# Substitutions in an antibody Fv against a clostridial cytidine deaminase

The target was cytidine deaminase from Clostridia: MANMNLIREAIKVREKAYCPYSNFKVGAAVLFEDGNIYTGCNIENASFGATNCAERTAIFNGVSNGNRVIKEIALIGDTNSYTYPCGICRQVITEFAENENIKIYIVKNENDFIEKTLEEIMPGSFTKRDLE

The starting Fv, numbered sequentially along each chain, was: VH: DVQLQESGPSLVKPSQTLSLTCSVTGDSISNFVWSWIRKFPGNRLEYMGYVLRDGSSSYNPSLKSRISITRDTSKNQYYLDLNSVTTEDTATYYCANITLEYWGQGTLVTVSA VL: DIVLTQSPATLSVTPGNSVSLSCRASQSIDDNLHWYQQKSHESPRLLIKYADELESGIPSRFRGRGRGTRFRLSINSVETEDFGMYFCQQNYRAPPTFGGGTKLEIK

Folding the sequences together gives this model.
């Protein structure tokens, strides 16, 4: 069943987005193995390479606090459509995911979301297994 | 205004399937996550499960082998099927949205030989 | 599962007096505790979400507080329409669970 607390945290952090160039707010909440939720929003930069997506912001927050294993993720972008992780963010998720079956919630609001597994959104993604 | 109305039989025999319908008006069911809750005699409430926008479902582990929640977007309805019922499944059944803000009026289902 | 324990099971009060209802969680649920009222032959009605956020259309005599494992619902100057069952509900960890309820009845 859905982790409604995780979804709520993603919705809340979305409002903190720094997105003056796209005007597109994204929020992410990540549950790590320590049982804590780490959040992040998109943090844009005029220089393309310095922009950081919400998912990576949340993941790096949790990893910087000593974590290595993602249990679940919630992601919200546009409240009128479902916002999926981009390719780079999908690879970062794959690096730290407990397995390919972790739950990823793609959120419009607390009453409207879908549940996916990492495998369902990232079939054929590049992983450590592909390097070995 | 979103409104929900449960319908179905009030009496079901043991070992049969309990089947209920929730009719939703005031919005499209494809825009939200919809759930079923039941209240036993003695005021114990149990969250049964939900159906997502894409038609997939998730269930309380206590019921997962017996329960099915499905929907029909063309009728703006979603459904509960509970298999192999016993007298312990006697309860008032409610449909609701996932945040439990909107509730149907409830329908009492008695399971009796 | 997270167990919610409500006390007292029954609370008798004279209209005009104030009451406080208790809900205790078996583990921390932060502020993810919601309060419902259910009168005879009616469906549950949401009163308070997230421990202290009053739902639109609910009278200001209802007030929630708490965080972690201990939560209270207060009703100032109880009115005759307030009698019925009160349930707490958590949505912090699946499956969502409810308390056993407190019956508010006329003294």
């Amino acid at each position: 069943m859905a982790n409604m607390n995780l979804i709520r945290e993603a919705i809340k952090v979305r409002e903190k987005a720094y997105c003056p160039y796209s005007n597109f707010k994204v929020g992410a909440a990540v549950l790590f193995e320590d049982g804590n939720i780490y959040t992040g929003c998109n943090i844009e930069n005029a220089s393309f390479g310095a922009t950081n997506c919400a998912e990576r912001t949340a993941i790096f927050n949790g990893v910087s606090n000593g974590n290595r294993v993602i249990k679940e993720i919630a992601l919200i972008g546009d409240t009128n459509s479902y916002t999926y992780p981009c390719g780079i963010c999908r690879q970062v998720i794959t690096e730290f995911a407990e397995n390919e079956n972790i739950k990823i919630y793609i959120v419009k609001n607390e009453n409207d979301f879908i549940e996916k597994t990492l495998e369902e959104i990232m079939p054929g993604s590049f992983t450590k297994r592909d390097l070995e | 205004d979103v409104q929900l109305q449960e319908s179905g039989p009030s009496l079901v025999k043991p070992s049969q399937t309990l089947s209920l319908t929730c009719s939703v008006t005031g919005d499209s069911i494809s825009n939200f996550v919809w759930s079923w809750i039941r209240k036993f005699p003695g005021n114990r409430l149990e969250y049964m499960g939900y159906v997502l926008r894409d038609g997939s479902s998730s269930y309380n582990p206590s019921l997962k082998s017996r329960i099915s929640i499905t929907r029909d977007t063309s009728k703006n309805q979603y459904y509960l099927d509970l298999n192999s019922v016993t007298t312990e499944d006697t309860a008032t059944y409610y449909c609701a949205n996932i945040t439990l803000e909107y509730w149907g009026q409830g329908t009492l289902v008695t399971v009796s030989a | 599962d997270i167990v919610l324990t409500q006390s007292p099971a029954t609370l008798s009060v004279t209209p005009g007096n104030s009451v406080s209802l208790s809900c205790r969680a078996s583990q921390s649920i932060d502020d993810n505790l919601h309060w419902y009222q259910q009168k005879s032959h009616e469906s549950p009605r949401l009163l308070i979400k997230y421990a202290d956020e009053l739902e639109s259309g609910i009278p200001s005599r209802f007030r929630g507080r708490g965080r972690g494992t201990r939560f209270r619902l207060s009703i100032n100057s109880v009115e005759t329409e307030d009698f019925g069952m009160y349930f707490c509900q958590q949505n912090y960890r699946a499956p969502p669970t409810f308390g056993g309820g407190t019956k508010l009845e006329i003294k």

All structures and outcomes here were predicted by computation, and none was checked by experiment.

## VL Y92I

I'd call VL Y92I a heavy loser for predicted binding. VL Tyr92, in CDR-L3, had rested against target Asn5, and with isoleucine the Fv could no longer be placed reliably on the target. A flat ring may have suited the asparagine amide better than a branched aliphatic group. The starting design remained the reference.

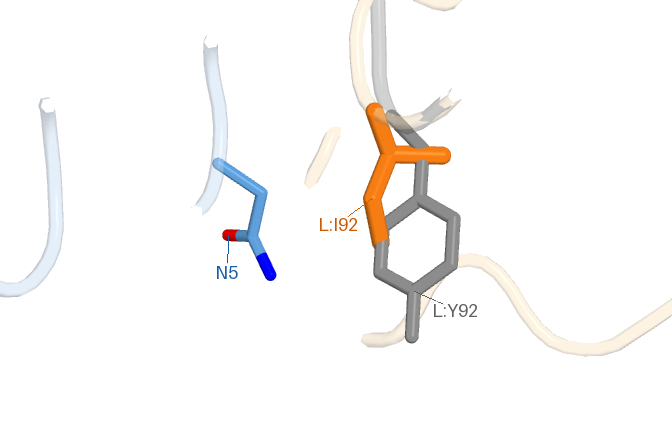
VL Y92I beside target Asn5, with the old side chain in gray, the new one in orange and the target in blue. Here and below, any dashes link polar atoms that lie close in one sampled model; only those that persist from model to model count as bonds in the text.

## VH T99N/E101D and VL A94G

The predicted verdict on VH T99N/E101D with VL A94G was unfavorable. In the reference, VH Thr99 and Glu101 of CDR-H3 both hydrogen-bonded to target Asn111, and the threonine also lay against target Glu110. VL Ala94 touched target Met1. The candidate gave no trustworthy binding geometry, so I couldn't trace the loss to any one substitution.

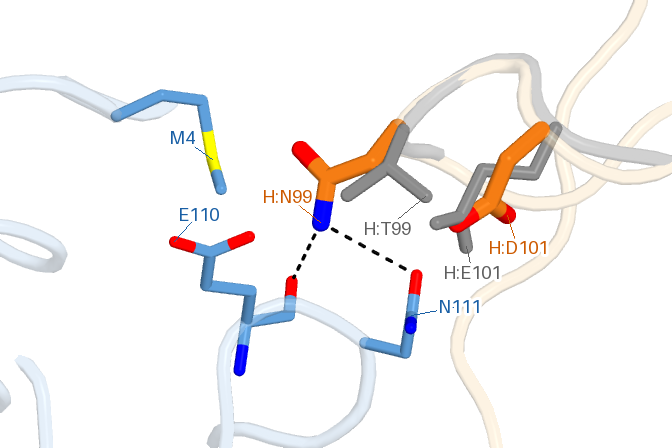
VH T99N/E101D with target Met4, Glu110 and Asn111.

## VL Y50D/Y92M

Predicted affinity after VL Y50D/Y92M stood far below that of the reference. VL Tyr50, in CDR-L2, had covered target Arg8 and Glu110 and hydrogen-bonded to the latter. Aspartate might have suited the arginine, but it removed the ring and probably put a negative charge near the glutamate. Methionine meanwhile replaced the ring beside target Asn5. The modelled complex was too uncertain to show new contacts, and either change could have been costly.

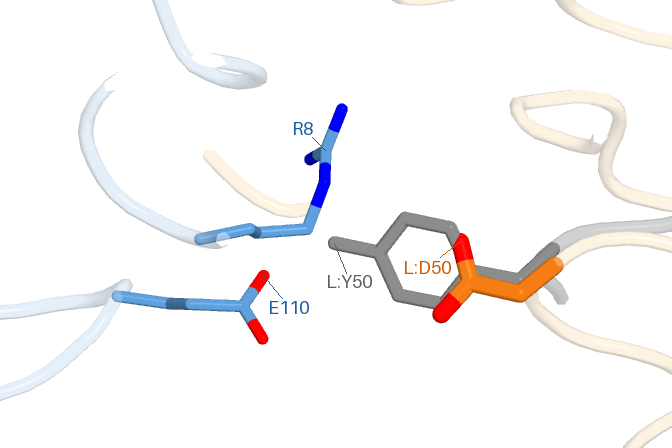
VL Y50D with target Arg8 and Glu110.

## VH T99K

Introducing VH T99K lowered the predicted affinity. Lysine near target Glu110 offered a salt bridge on paper, but no dependable structure emerged to support one. My inference was that the long, flexible chain could not reproduce threonine's close fit and its hydrogen bond to target Asn111.

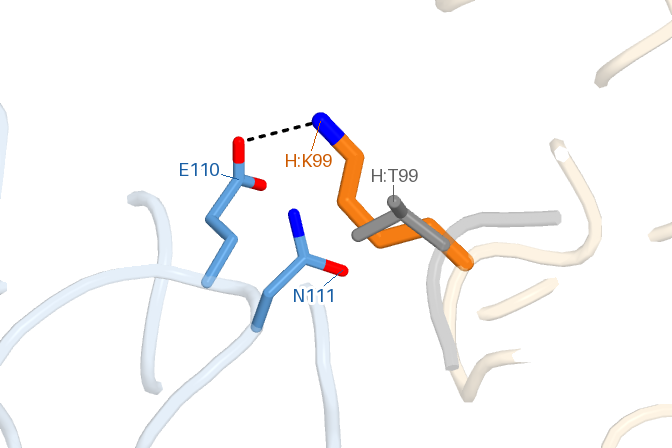
VH T99K with target Glu110 and Asn111.

## VL P95I

I'd call VL P95I a predicted winner for binding the target. VL Pro95 had only grazed target Met1, whereas isoleucine packed against it, a natural pairing of two hydrophobic side chains. Nearby, VL Tyr92 gained main-chain hydrogen bonds to the backbone of target Met4 and Asn5, and VL Arg93 met target Asn3.

Removing the proline may have let CDR-L3 settle along the target's N-terminus. That apparently outweighed losing the VL Pro96 contact with target Met1 and the VH Glu101 hydrogen bond to target Asn111. This candidate became the reference.

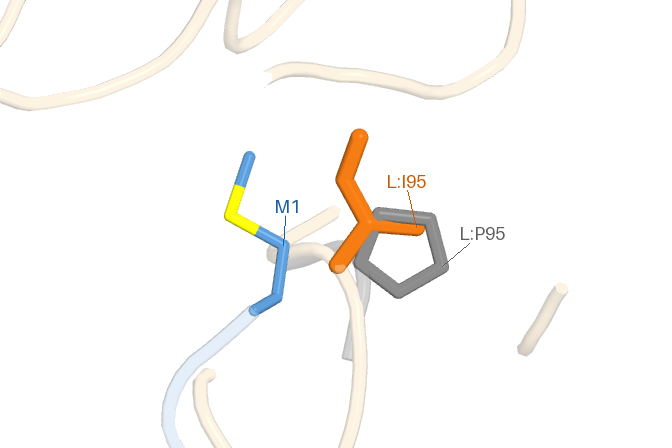
VL P95I with target Met1.

## VH N31D/Y50H/I98P

For target binding, VH N31D/Y50H/I98P was computed to be strongly unfavorable. VH Asn31 had only skirted target Asn111 and Asp112, but the other two residues were well engaged. VH Tyr50 had contacted target Met1, Ala2 and Glu115, with hydrogen bonds to the last two, while VH Ile98 had sat against target Met4, Asn111 and Phe113.

The candidate could not be positioned with confidence. Histidine's shorter reach and proline's constraint on CDR-H3 were both plausible causes, though neither was tested alone.

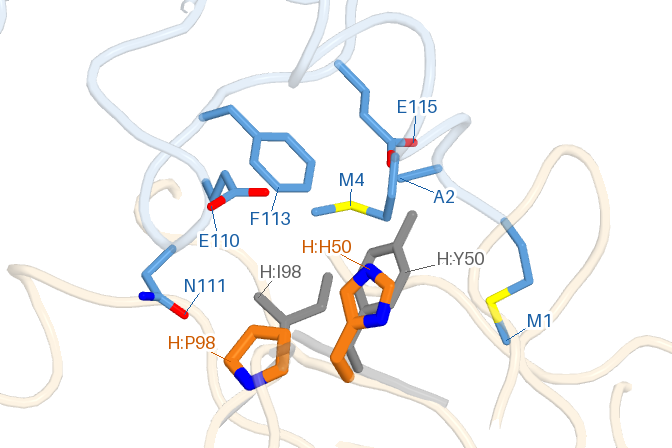
VH Y50H/I98P laid onto the reference pose, with target Met1, Ala2, Met4, Glu110, Asn111, Phe113 and Glu115.

## VH L52N/T99N

Modelled affinity after VH L52N/T99N stood about level with that of the reference. In CDR-H2, VH Leu52 had packed against target Phe113 and Glu115, and asparagine exchanged that for a hydrogen bond to the glutamate. VH Asn99 gave up threonine's packing, kept a hydrogen bond to target Asn111 and added one to the backbone of target Glu110. Polar gains seemed to offset packing losses, and the pair was not carried forward.

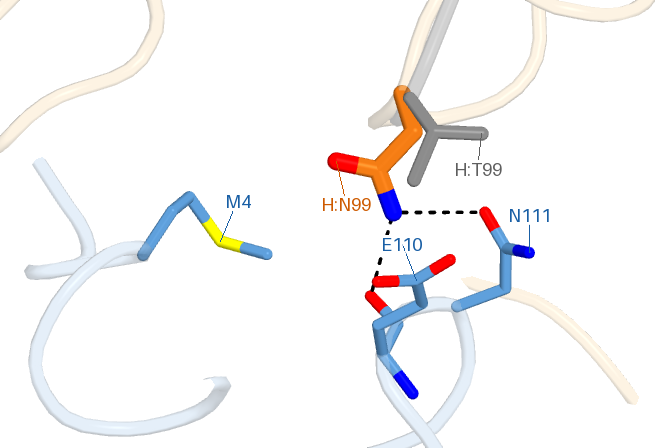
VH T99N with target Met4, Glu110 and Asn111.

## VL A94D

Introducing VL A94D left the expected affinity essentially unchanged. In this reference, VL Ala94 only brushed target Met1 and Ala2. Aspartate made a backbone-to-backbone hydrogen bond with target Ala2, but neighboring VL Arg93 lost its bond to the target Gly35 backbone and its contact with target Ile37. These effects may have cancelled, and the reference kept its alanine.

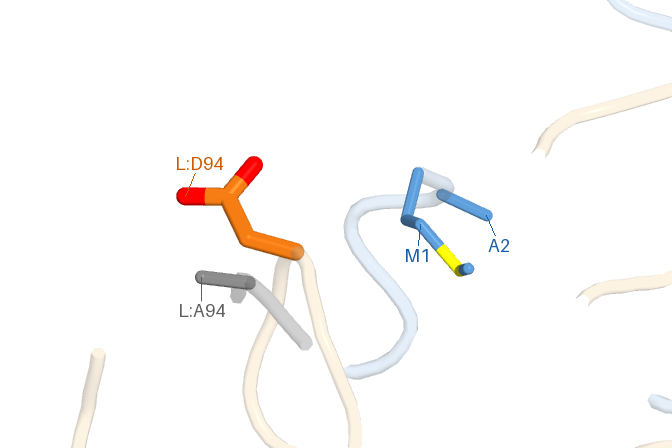
VL A94D with target Met1 and Ala2.

## VH T99N

On its own, I'd call VH T99N a big loser for predicted binding. It replaced the threonine fitted against target Glu110 and Asn111, and no reliable complex resulted. Like lysine, asparagine lacked the compact, branched shape that seemed to suit this spot. The same substitution had been tolerated alongside VH L52N, a dependence on context that the contacts did not explain.

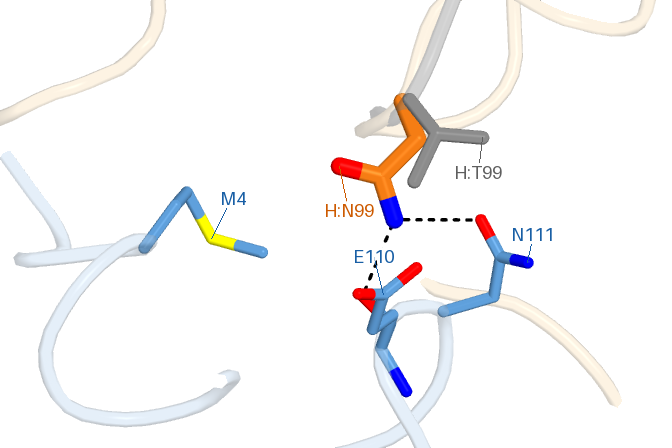
VH T99N near target Met4, Glu110 and Asn111.

## VH N31P/N97L and VL N91Y

The prediction for VH N31P/N97L with VL N91Y was favorable. VL Asn91 had simply touched target Met4, while the longer tyrosine kept that contact and hydrogen-bonded to the backbone of target Ala2. VH Leu97 packed against target Asn111 where asparagine had made a hydrogen bond, and that target residue gained bonds from VH Glu101 and the VH Thr99 backbone. VH Pro31 stayed peripheral, just reaching target Asp112.

Elsewhere, VL Arg93 gained packing with target Asn5, and VH Tyr50 lost its packing with target Glu115. A closer fit at either the N-terminus or the Asn111 loop of the target could have explained the gain, so no single substitution earned the credit. All three entered the reference.

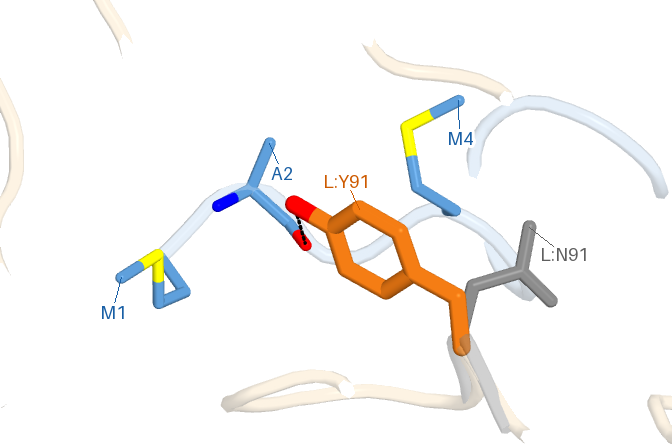
VL N91Y with target Met1, Ala2 and Met4.

## VH Y50F/D54E/E101K

Computed affinity after VH Y50F/D54E/E101K fell far below that of the reference. VH Phe50 lay against target Met1 and Ala2 but, lacking the hydroxyl, lost tyrosine's bond to the latter's backbone. VH Lys101 found no stable partner where glutamate had bonded to target Asn111. VH Glu54 reached target Ile114, whereas aspartate had only grazed target Glu115.

Although VL Asn32 gained a hydrogen bond to target Asn5, VL Arg93 lost its own, and the backbone bonds from VH Thr99 to target Asn111 and from VL Tyr92 to target Met4 disappeared. I read this as damage to the polar network on both patches.

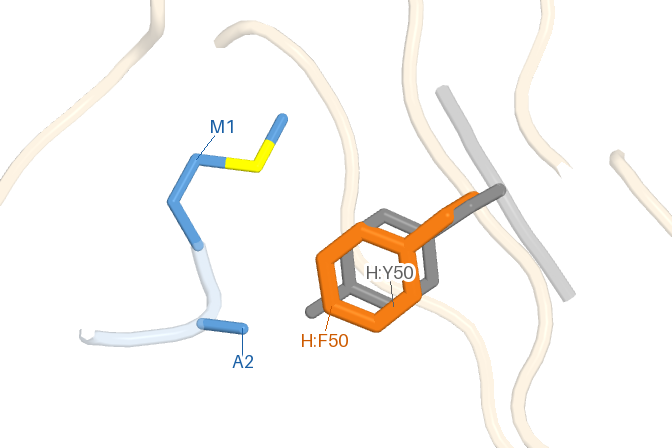
VH Y50F with target Met1 and Ala2.

## VH Y50P

Introducing VH Y50P sharply lowered the modelled affinity. Proline still touched target Met1 but could not supply the hydrogen bond to the target Ala2 backbone. VH Ile98 gained contact with target Met4, yet VL Tyr92 lost its backbone bond to that residue, and VL Arg93 lost its bond to target Asn5 and its packing with target Ile37.

This single substitution showed that VH position 50 mattered in the model. A need for tyrosine's reach and hydroxyl would also fit the histidine and phenylalanine candidates, although proline may additionally have distorted the backbone.

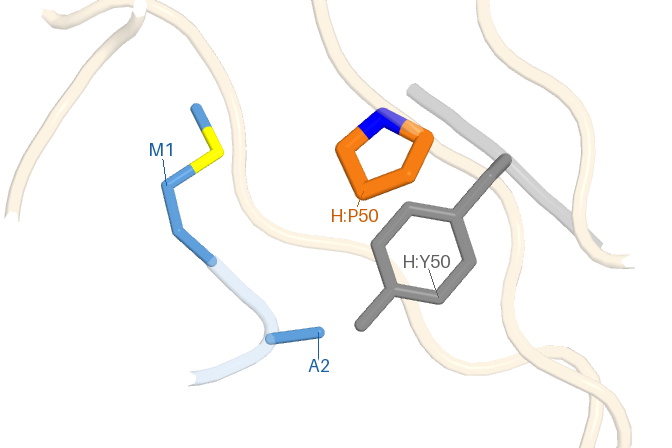
VH Y50P with target Met1 and Ala2.

## VH F32V/T99N and VL N32G

I'd call VH F32V/T99N with VL N32G a predicted loser by a wide margin. VH Phe32, in CDR-H1, had spanned target Asn111 and Asp112, while the smaller valine reached only the first. VH Asn99 bonded to target Glu110 and kept the backbone bond to target Asn111, but lost threonine's side-chain bond there. Glycine removed the light contact of VL Asn32 with target Asn5 and Arg8.

VH Val33 also came away from target Phe113, and the bonds from VH Glu101 to target Asn111 and from VL Tyr91 to target Ala2 vanished. The interface appeared to loosen well beyond the substituted sites.

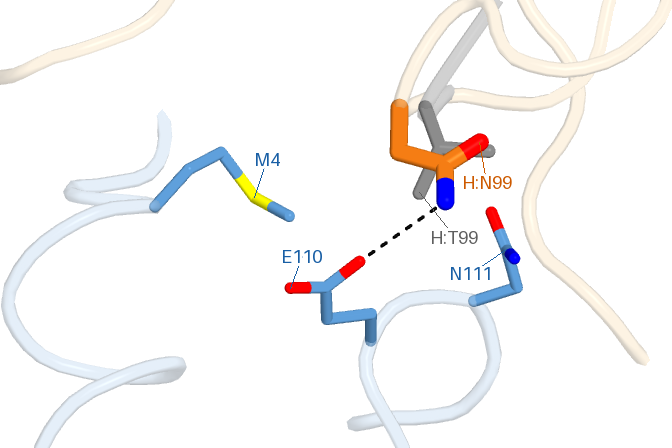
VH T99N alongside target Met4, Glu110 and Asn111.

## VH R53G and VL A94D

Against this target, VH R53G with VL A94D was predicted to be favorable. VH Arg53 had leaned on target Tyr82 but also sat close to the positive charge of target Lys108. Glycine made no lasting contact. VL Asp94 replaced alanine's faint contact with a hydrogen bond to the target Met1 backbone, while VH Ser58 lost its bond to that backbone.

Because VL A94D had been neutral earlier, relief of charge repulsion was a tempting explanation. However, the background and the aspartate's contact had both changed, and VH R53G was never tried alone. Both substitutions were carried into the reference.

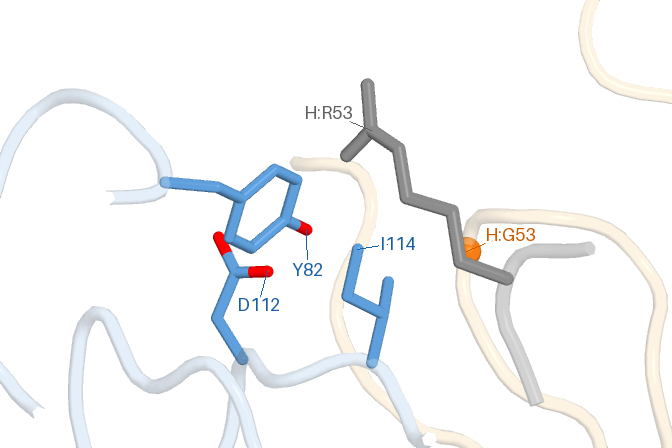
VH R53G with target Tyr82, Asp112 and Ile114.

## VH L97N and VL Y91N/D94G

Expected affinity after VH L97N with VL Y91N/D94G stood far below that of the reference. VH Asn97 recovered its original hydrogen bond to target Asn111, but the bonds from VH Glu101 and the VH Thr99 backbone went, as did the VH Phe32 contact with target Asp112. VL Asn91 lost the bond to target Ala2 and hardly reached target Met4 or Asn5. VL Gly94 bonded to the backbone of target Ala2 instead of Met1. The result supported the larger residues at VH 97 and VL 91, without separating their effects from glycine's.

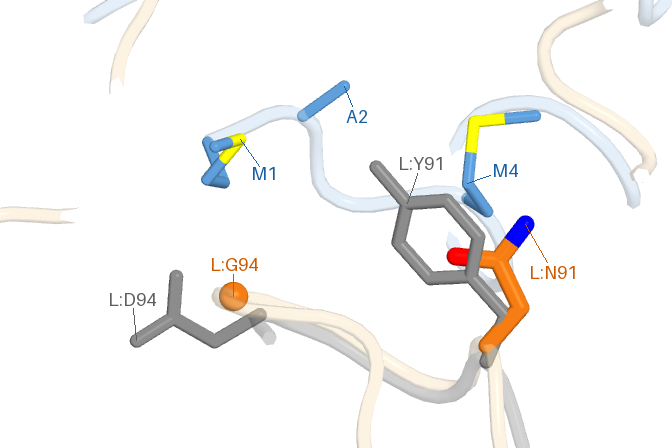
VL Y91N/D94G with target Met1, Ala2 and Met4.

## VL Y92L

Introducing VL Y92L greatly reduced the predicted affinity. Leucine's own contacts did not explain this, since it kept the backbone bonds to target Met4 and Asn5 and still packed against the latter. Next door, however, VL Arg93 lost its hold on target Asn5 and the Gly35 backbone. New contacts from VH Ile98 to target Met4 and from VL Asn32 to target Asn5 evidently did not compensate. Tyrosine may have helped organize CDR-L3, which would also fit the isoleucine and methionine candidates.

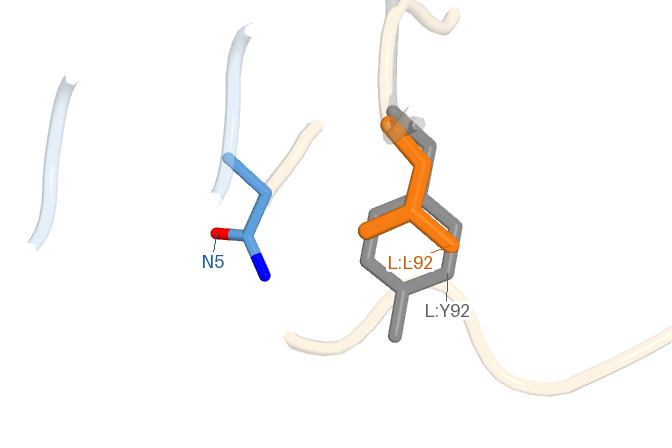
VL Y92L with target Asn5.

## The final design and what the predictions favored

The best design carried VH N31P/R53G/N97L and VL N91Y/A94D/P95I: VH: DVQLQESGPSLVKPSQTLSLTCSVTGDSISPFVWSWIRKFPGNRLEYMGYVLGDGSSSYNPSLKSRISITRDTSKNQYYLDLNSVTTEDTATYYCALITLEYWGQGTLVTVSA VL: DIVLTQSPATLSVTPGNSVSLSCRASQSIDDNLHWYQQKSHESPRLLIKYADELESGIPSRFRGRGRGTRFRLSINSVETEDFGMYFCQQYYRDIPTFGGGTKLEIK

It was predicted to bind far better than the starting Fv, and its interface was modelled with confidence.

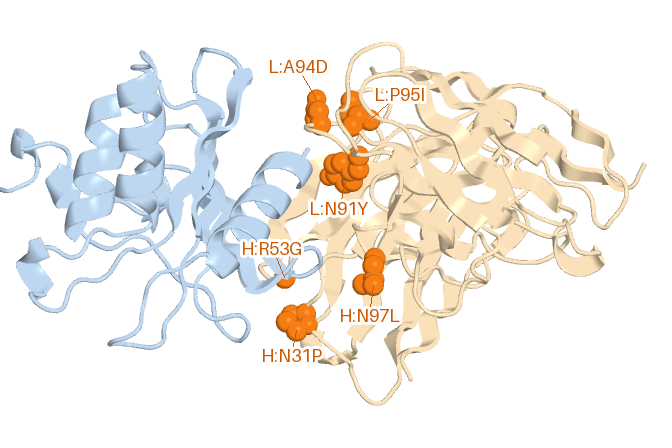
The final complex, with the target in pale blue, the Fv in pale orange and side chains that differ from the start as orange spheres.

The predictions favored a binder that held two patches together. At the target's N-terminus, they favored tyrosines at VH 50 and VL 91 to hydrogen-bond with the target Ala2 backbone, and isoleucine over proline at VL 95. VL Tyr92 paired with the backbone of target Met4 and Asn5, while VL Arg93 reached target Asn5, Gly35 and Ile37. Target Arg8 was met by VL Tyr50 and by salt bridges from VL Asp31 and Glu53, though those two acids were never varied.

Around target Asn111, the favored arrangement combined hydrogen bonds from VH Thr99, VH Glu101 and the VH Val33 backbone with packing from VH Phe32 and Leu97. Hydrophobic VH Val33, Leu52 and Ile98 covered target Phe113.

The clearest things to avoid were aliphatic replacements for VL Tyr92, proline at VH 50, and lysine or an unaccompanied asparagine substitution at VH 99. More tentatively, because those changes came in groups, the predictions disfavored positive charge at VH 53 or VH 101, aspartate at VL 50 and proline at VH 98.